# Shaping a nanobody against a terminase small subunit

The surface this nanobody covers is largely helical, with greasy side chains lying among charged ones and small glycines and alanines. It belongs to the terminase small subunit from Mycobacteriales. All structures and binding outcomes here come from computation rather than measurement.

Target sequence: MPRGLGTEGQKLWKGIVGEFDLGAEPHKVRILSDACATADVIKRLDDAARKAPLTVKGSMGQEVINPLIAQAQTARGQLAQLLGRLNFAGQDDD

Starting nanobody: QVQLQESGGGLVQAGGSLRLSCTVSGRTSRVSVTGWFRQAAGKGREFVAAMLVLIEITYHTDSVKGRFTISKDSAKNTMYLQMNSLKPEDTAVYYCAHGPVSGVVYSPSEYRNWGQGTQVTVSS

Here is the predicted structure of the unmutated complex.
Amino acid sequence: MPRGLGTEGQKLWKGIVGEFDLGAEPHKVRILSDACATADVIKRLDDAARKAPLTVKGSMGQEVINPLIAQAQTARGQLAQLLGRLNFAGQDDD
Amino acid sequence: QVQLQESGGGLVQAGGSLRLSCTVSGRTSRVSVTGWFRQAAGKGREFVAAMLVLIEITYHTDSVKGRFTISKDSAKNTMYLQMNSLKPEDTAVYYCAHGPVSGVVYSPSEYRNWGQGTQVTVSS
């Protein structure tokens, strides 16, 4: 398990390696590591967004949607893409 | 194997609320995705919402964002879809679906198990 994973990343890692054998596929291990880190980032962004104002000041002084909310949505997309690249649905059904 | 049972559908007035339930029985992976799809008459199945169950990360299609919330009851193997501010265009058969953690949560082809569906009808 990669060092430095938070709680969400560790949950994801343990769940996946507990059901799937990645020992011969180092590229999938790297993708999994990135997915686990992304899960941690999503958790941190969600927590921060929940505690922060919905809007913040933009560069012109106007109210805009808090960037934390926008980045949390982007990170969710990245996580889905990373997990899709692991392609567990198309591999061995034991 | 895995079996899914939807409930909670019915007739509701526009602006109203409804909560759908999906009870999952049989042997399930701890690392799985449960999602909701809907199918209006004469159309294909459309993604509504999904959850990566282990870490509870959720996804919603844009048309329901802010109105629908997916959640789970860990003790009862039950997934919920809370639908608020319902509109006539939300009228459809709603299906619960379950599949492996492939990550492509919006595609029906990624889900191995489906419920029989529950009708939601929103009148004006």

Numbering runs sequentially along each chain, not by an antibody scheme. At the start, the binder's CDR1 loop meets target Gly15, Ile16 and Glu19. CDR2 spans target Lys11, Leu12, Ile42 and the helix from Arg76 to Leu83, while CDR3 reaches target Phe88. Every swap is made in the binder, on the best design so far.

## Tyr59Asn

What is the predicted binding consequence of Tyr59Asn?

Result: Decline, and a large one. In the binder's CDR2, Tyr59 hydrogen-bonds to the backbone of target Arg76 and rests against Arg76 and Ala80. With asparagine, the binder cannot be placed reliably. A short amide probably cannot replace the ring's reach and surface.

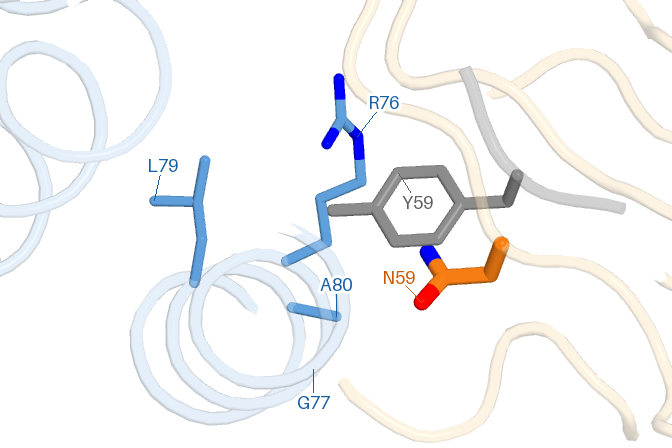
Tyr59Asn near target Arg76, Leu79 and Ala80, with the old side chain gray, the new one orange and target residues blue. Here and below, any dashes link polar atoms that lie close in one sampled model; the description keeps to bonds found in a majority of the models.

## Ser102Gly

Is there any predicted binding benefit from Ser102Gly?

Result: No benefit, no harm. This CDR3 serine only grazes target Leu83 and Gly84, and glycine similarly skims Ala80 and Gly84. The hydroxyl seems to contribute little in this pose. Serine stays.

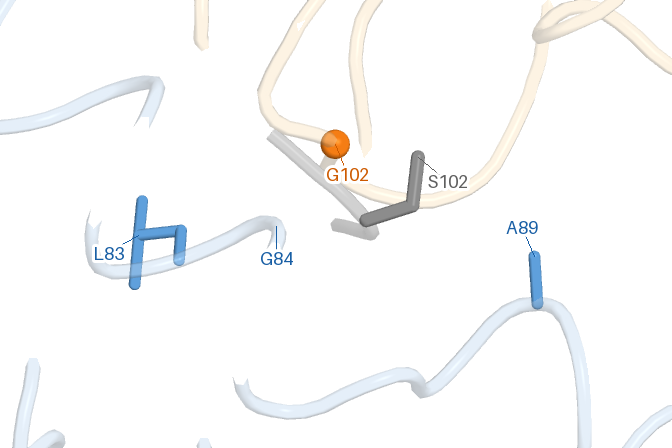
Ser102Gly beside target Leu83, Gly84 and Ala89.

## Tyr59Ile

Does Tyr59Ile leave the nanobody binding the target better or worse than the best design so far?

Result: Far worse, by prediction. No dependable pose emerges. Isoleucine is hydrophobic, but it has neither a flat ring nor a side-chain donor for the backbone of target Arg76, so greasiness alone appears insufficient.

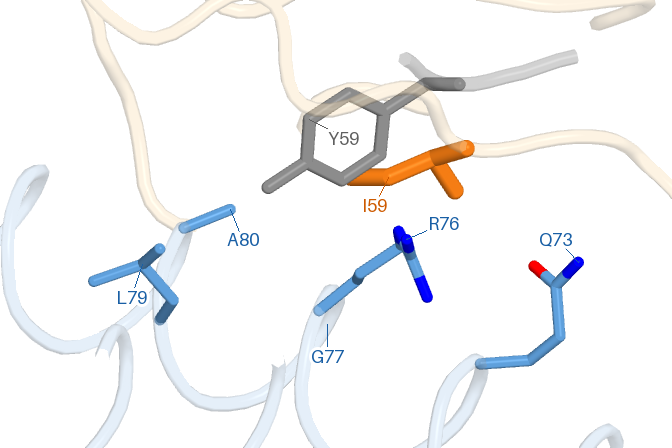
Tyr59Ile near target Arg76, Leu79 and Ala80.

## Val101Tyr

Could you check whether Val101Tyr gives the target a stronger partner?

Result: No, a weaker one is predicted. Valine in CDR3 sits against target Phe88. Tyrosine instead meets Ala80 and Gly84, with a backbone hydrogen bond to Asn87. The pose shifts: binder Arg30 gains contacts, but binder Val31, Leu52 and Ile55 lose target Gly15, Leu83 and Lys11, respectively. The ring may be too large for valine's place.

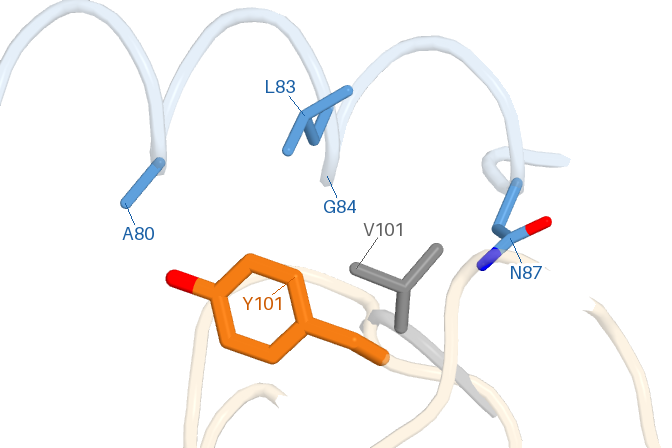
Val101Tyr near target Ala80, Gly84 and Asn87, with the old binder laid onto the new pose.

## Tyr59Gly

Is the Tyr59Gly variant predicted to be the better binder?

Result: No, predicted far worse. Its position on the target becomes uncertain. Glycine leaves no side chain to cover target Arg76 and Ala80, strengthening the inference that this spot needs a large ring.

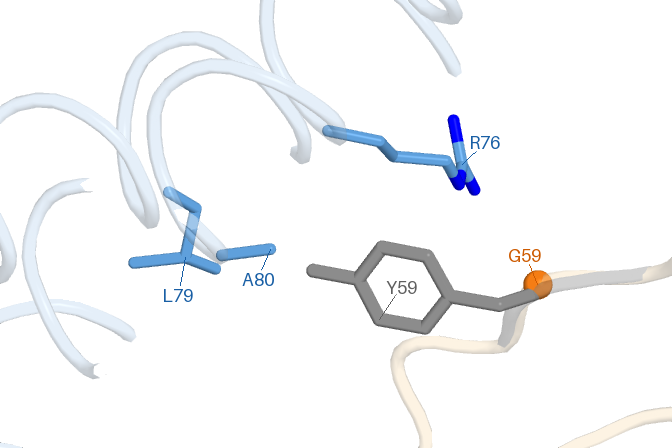
Tyr59Gly laid onto the earlier pose, near target Arg76, Leu79 and Ala80.

## Leu52Phe

What verdict describes the predicted change in binding with Leu52Phe?

Result: None. The CDR2 leucine contacts target Leu83. Phenylalanine keeps that contact and adds Leu12 as the pose shifts. This hydrophobic patch seems to accept either side chain, and leucine stays.

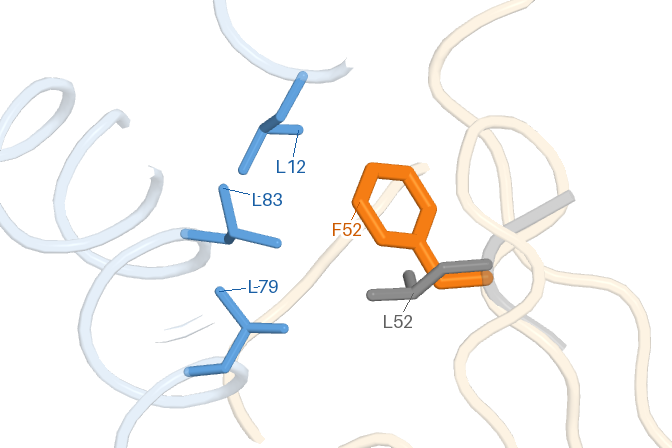
Leu52Phe among target Leu12, Leu79 and Leu83.

## Leu52Asn, Tyr59His and Gly103Ala

Is any binding benefit expected from Leu52Asn, Tyr59His and Gly103Ala together?

Result: None. They are a severe predicted liability. No credible complex forms. The swaps put a polar group where leucine met target Leu83, shrink the ring at target Arg76, and add a methyl at a CDR3 position without steady contact. Either CDR2 change could be responsible, but none of the three is isolated.

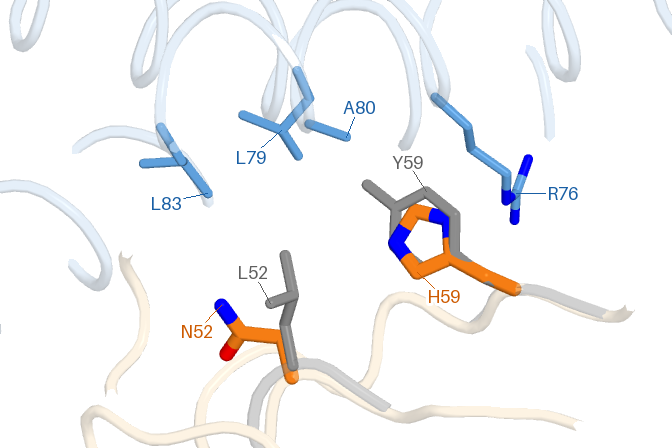
Tyr59His and Leu52Asn laid onto the earlier pose, near target Arg76, Ala80 and Leu83.

## Arg30Asn, Ser32Asn and Val101Ala

With Arg30Asn, Ser32Asn and Val101Ala, does the nanobody hold the target more or less firmly than the best design so far?

Result: Much less firmly, as modelled. The binder finds no trustworthy placement. In its CDR1, Arg30 only brushed target Glu19, and Ser32 had no steady partner. Trimming binder Val101, which contacted target Phe88, is a plausible cause, though the CDR1 swaps could also disturb their loop.

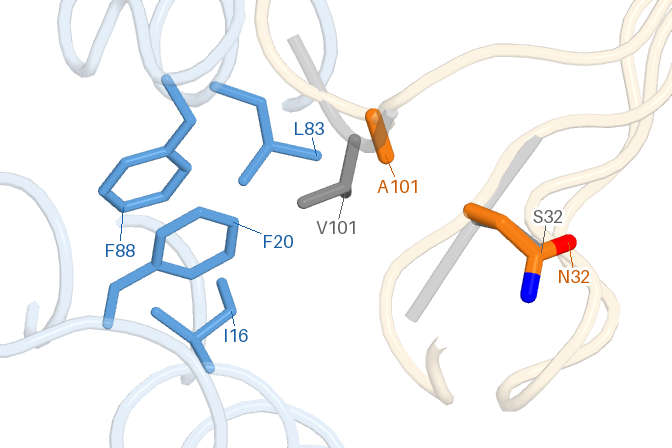
Val101Ala and Ser32Asn laid onto the earlier pose, near target Ile16, Phe20 and Phe88.

## Thr58Ala

Would Thr58Ala give the target a stronger partner?

Result: No, an equivalent one is predicted. This CDR2 residue hydrogen-bonds to target Arg76 through its backbone, which alanine does equally well. A few contacts appear elsewhere without changing the outcome, and threonine stays.

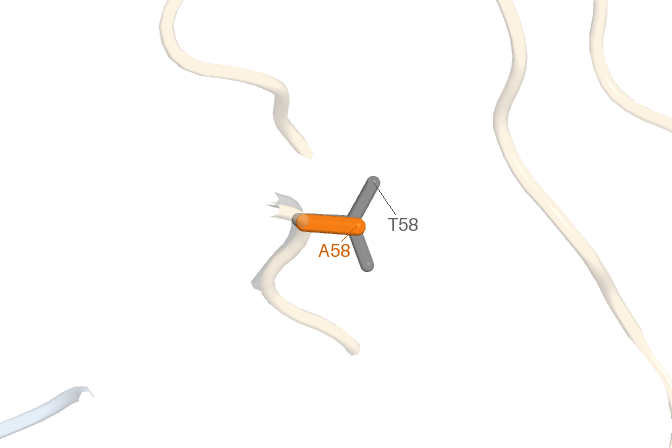
Thr58Ala, with no target residue close enough to be drawn.

## Pro100Ile

Is the Pro100Ile variant predicted to be the better binder?

Result: Yes, predicted better. Proline in CDR3 had no steady contact, whereas isoleucine lies against target Phe88 and Ala89. The pose shifts, bringing binder Arg30 onto target Gly15 and Glu19, while binder Val31 leaves Gly15 and Tyr59 leaves Ala80. Added hydrophobic contact, a less constrained backbone, or both may explain the gain. This becomes the best design so far.

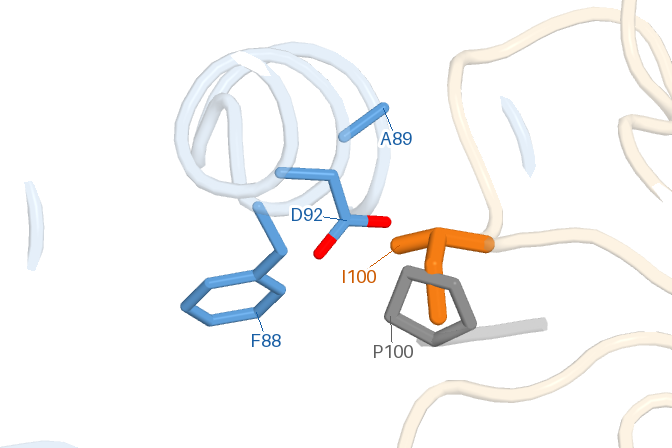
Pro100Ile beside target Phe88, Ala89 and Asp92.

## Val104Pro

What is Val104Pro predicted to do to binding?

Result: Decline. The CDR3 valine had no consistent partner, and proline just brushes target Gly84. Binder Tyr59 regains target Ala80, but binder Arg30 loses its packing against Gly15 and Glu19, and Val31 loses target Phe88. Proline may stiffen the loop in a way that suits this pose poorly. Valine stays.

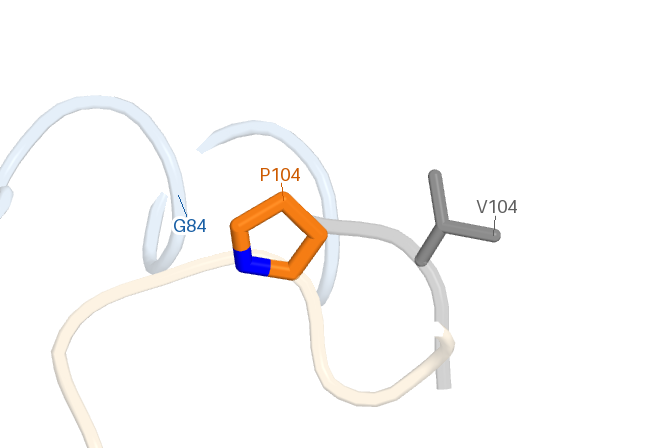
Val104Pro beside target Gly84.

## Ile55Leu, Tyr59Trp and Val104Pro

Is there any binding benefit from combining Ile55Leu, Tyr59Trp and Val104Pro?

Result: Yes, a predicted benefit. Tryptophan keeps the hydrogen bond to the backbone of target Arg76 and spreads across Arg76, Leu79, Ala80 and Leu83. In CDR2, Leu55 trades target Leu12 for Glu8 while keeping Lys11. Binder Pro104 now settles against target Gly84. As the pose shifts, binder Leu54 gains target Lys11 and Ile57 gains Ala39, while Arg30 loses its hold.

A broad ring with a hydrogen-bond donor fits what position 59 seems to need, but no single swap can claim the gain. Proline was unfavorable alone, so context may matter. All three are carried forward.

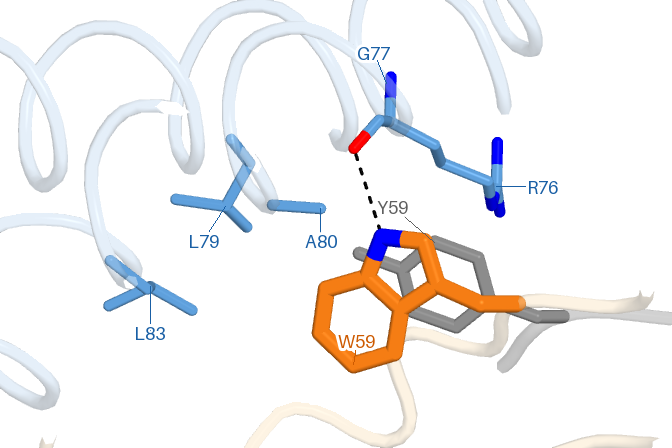
Tyr59Trp against target Arg76, Leu79, Ala80 and Leu83.

## Ile100His

Does the Ile100His variant bind the target better or worse than the best design so far?

Result: Neither; predicted binding looks about equal. In the current pose, binder Ile100 contacts target Glu19 and Phe20. Histidine keeps Phe20, and binder Val101 gains target Ile16. The position apparently tolerates a more polar ring. Isoleucine stays.

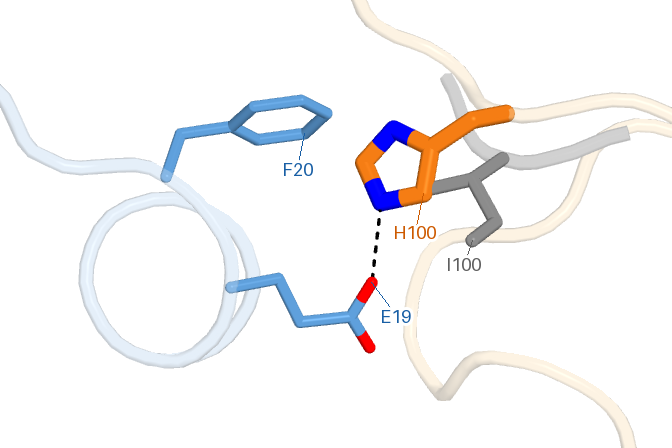
Ile100His beside target Glu19 and Phe20.

## Leu55Phe, Ser102Gln and Arg112Ser

Can you tell whether Leu55Phe, Ser102Gln and Arg112Ser give the target a stronger partner?

Result: No, a far weaker one is predicted. The binder no longer docks convincingly. Its Leu55 lay against target Glu8 and Lys11. Its Ser102 had come to nestle against target Phe20 and Phe88, with backbone-to-backbone hydrogen bonds to Asn87 and Phe88. Its Arg112, also in CDR3, formed a salt bridge with target Asp92. Crowding at either of the first two sites, or the lost charge pair, could explain the drop.

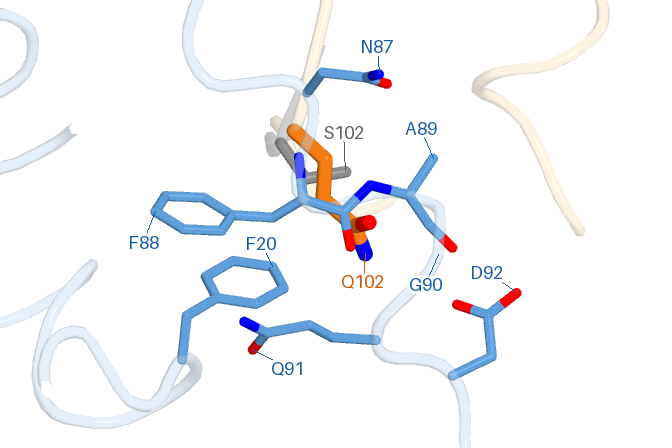
Ser102Gln laid onto the earlier pose, near target Phe20, Asn87 and Phe88.

## Ile57Asp

Is the Ile57Asp variant predicted to be the better binder?

Result: No, predicted far worse. Isoleucine in CDR2 fits against target Ala39, Ile42 and Leu79, and with aspartate no reliable pose remains. Burying a charge among nonpolar side chains is probably too costly.

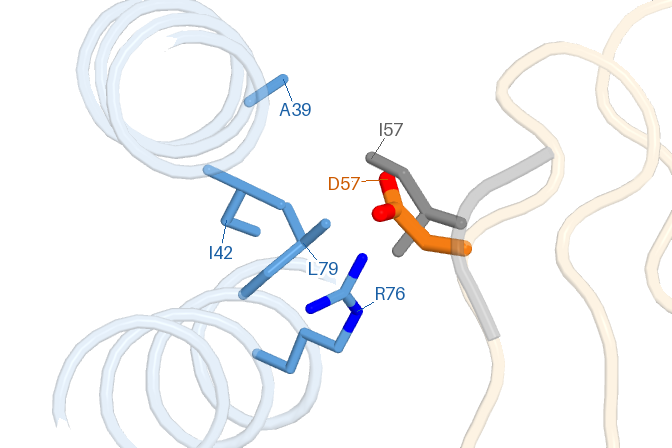
Ile57Asp near target Ala39, Ile42 and Leu79.

## Ile57Phe

Which word best sums up the predicted binding effect of Ile57Phe?

Result: Decline, a steep one. Phenylalanine meets the same target Ala39, Ile42 and Leu79. However, binder Trp59 loses target Leu83, and binder Ser102 loses Phe20 and its backbone bond to Phe88. A new salt bridge from binder Arg112 to target Asp93 does not compensate. The bulkier ring may disturb the surrounding fit, suggesting that shape matters here as well as hydrophobicity.

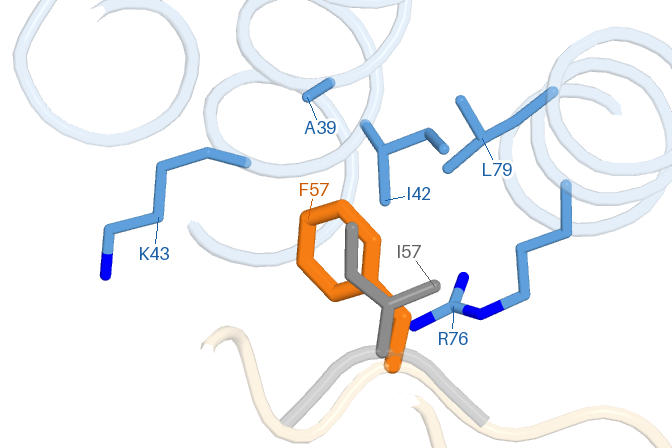
Ile57Phe near target Ala39, Ile42 and Leu79.

## Leu52Tyr, Leu54Asn and Ile100Tyr

Do Leu52Tyr, Leu54Asn and Ile100Tyr bring any predicted binding benefit?

Result: None. Together they are a major liability. The complex cannot be modelled with confidence. Previously, binder Leu52 skimmed target Leu12, Leu54 rested on Lys11, and Ile100 met Glu19 and Phe20. Positions 52 and 100 each tolerated a ring before, so the cause could be tyrosine's extra length, the polar asparagine, or their combination.

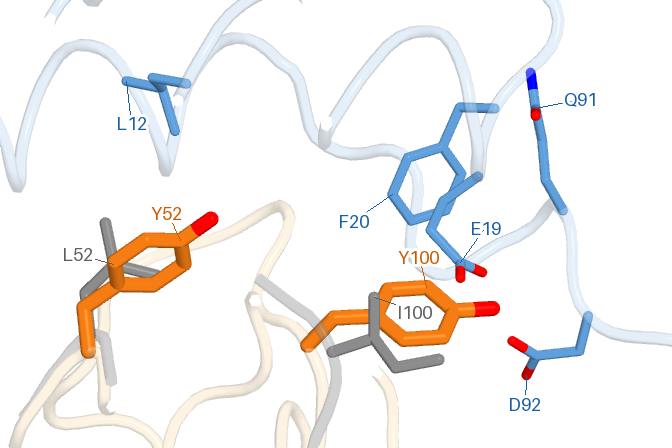
Ile100Tyr and Leu52Tyr laid onto the earlier pose, near target Leu12, Glu19 and Phe20.

## Gly103Thr

With Gly103Thr, does the nanobody bind the target better or worse than the best design so far?

Result: Better, by prediction. The CDR3 glycine lightly touched target Leu83, Gly84 and Asn87, and threonine makes no steady contact, so direct contacts do not explain the gain. Elsewhere, binder Leu55 gains target Leu12, Ile100 gains Phe88 and Val101 gains Ile16. Binder Trp59 loses target Leu83, and Ser102 loses Phe20 and its backbone bond to Asn87. Threonine may restrict the loop to a useful shape. The swap is kept.

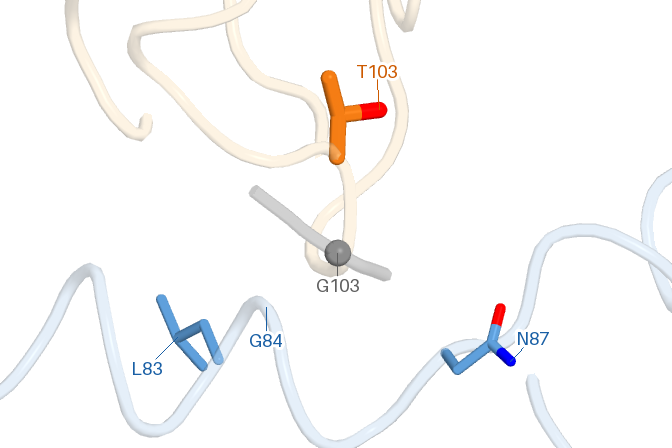
Gly103Thr near target Leu83, Gly84 and Asn87.

## What this target wants from a binder

The best design overall carries Ile55Leu, Tyr59Trp, Pro100Ile, Gly103Thr and Val104Pro. It is predicted to bind far better than the starting nanobody, with a confidently modelled interface.

Final nanobody: QVQLQESGGGLVQAGGSLRLSCTVSGRTSRVSVTGWFRQAAGKGREFVAAMLVLLEITWHTDSVKGRFTISKDSAKNTMYLQMNSLKPEDTAVYYCAHGIVSTPVYSPSEYRNWGQGTQVTVSS

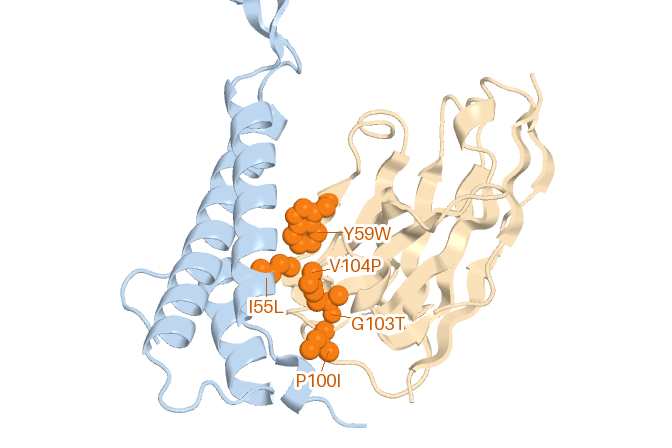
The final complex, with the target pale blue, the binder pale orange and the side chains that differ from the start as orange spheres.

In CDR2, the predictions favor a large aromatic hydrogen-bond donor at position 59, lying along target Arg76, Leu79 and Ala80. They favor a branched aliphatic side chain at 57 for target Ala39, Ile42 and Leu79. Position 58 works through its backbone, while leucines at 54 and 55 cover the target helix around Lys11.

In CDR3, the favored design sets Ile100 and a compact Val101 against target Phe20 and Phe88, although histidine also serves at 100. A small Ser102 hydrogen-bonds to the backbone of target Phe88, Thr103 seems to help indirectly, and Arg112 pairs with target Asp92. In CDR1, Ser29 and Val31 retain their contacts with target Glu19, Gly15 and Ile16.

The predictions argue against small or nonaromatic residues at binder position 59, a negative charge or bulky ring at 57, and tyrosine at 101. Proline at 104 is favored only alongside its accompanying swaps. Across this surface, the models reward hydrophobic side chains sized to fit without displacing their neighbors.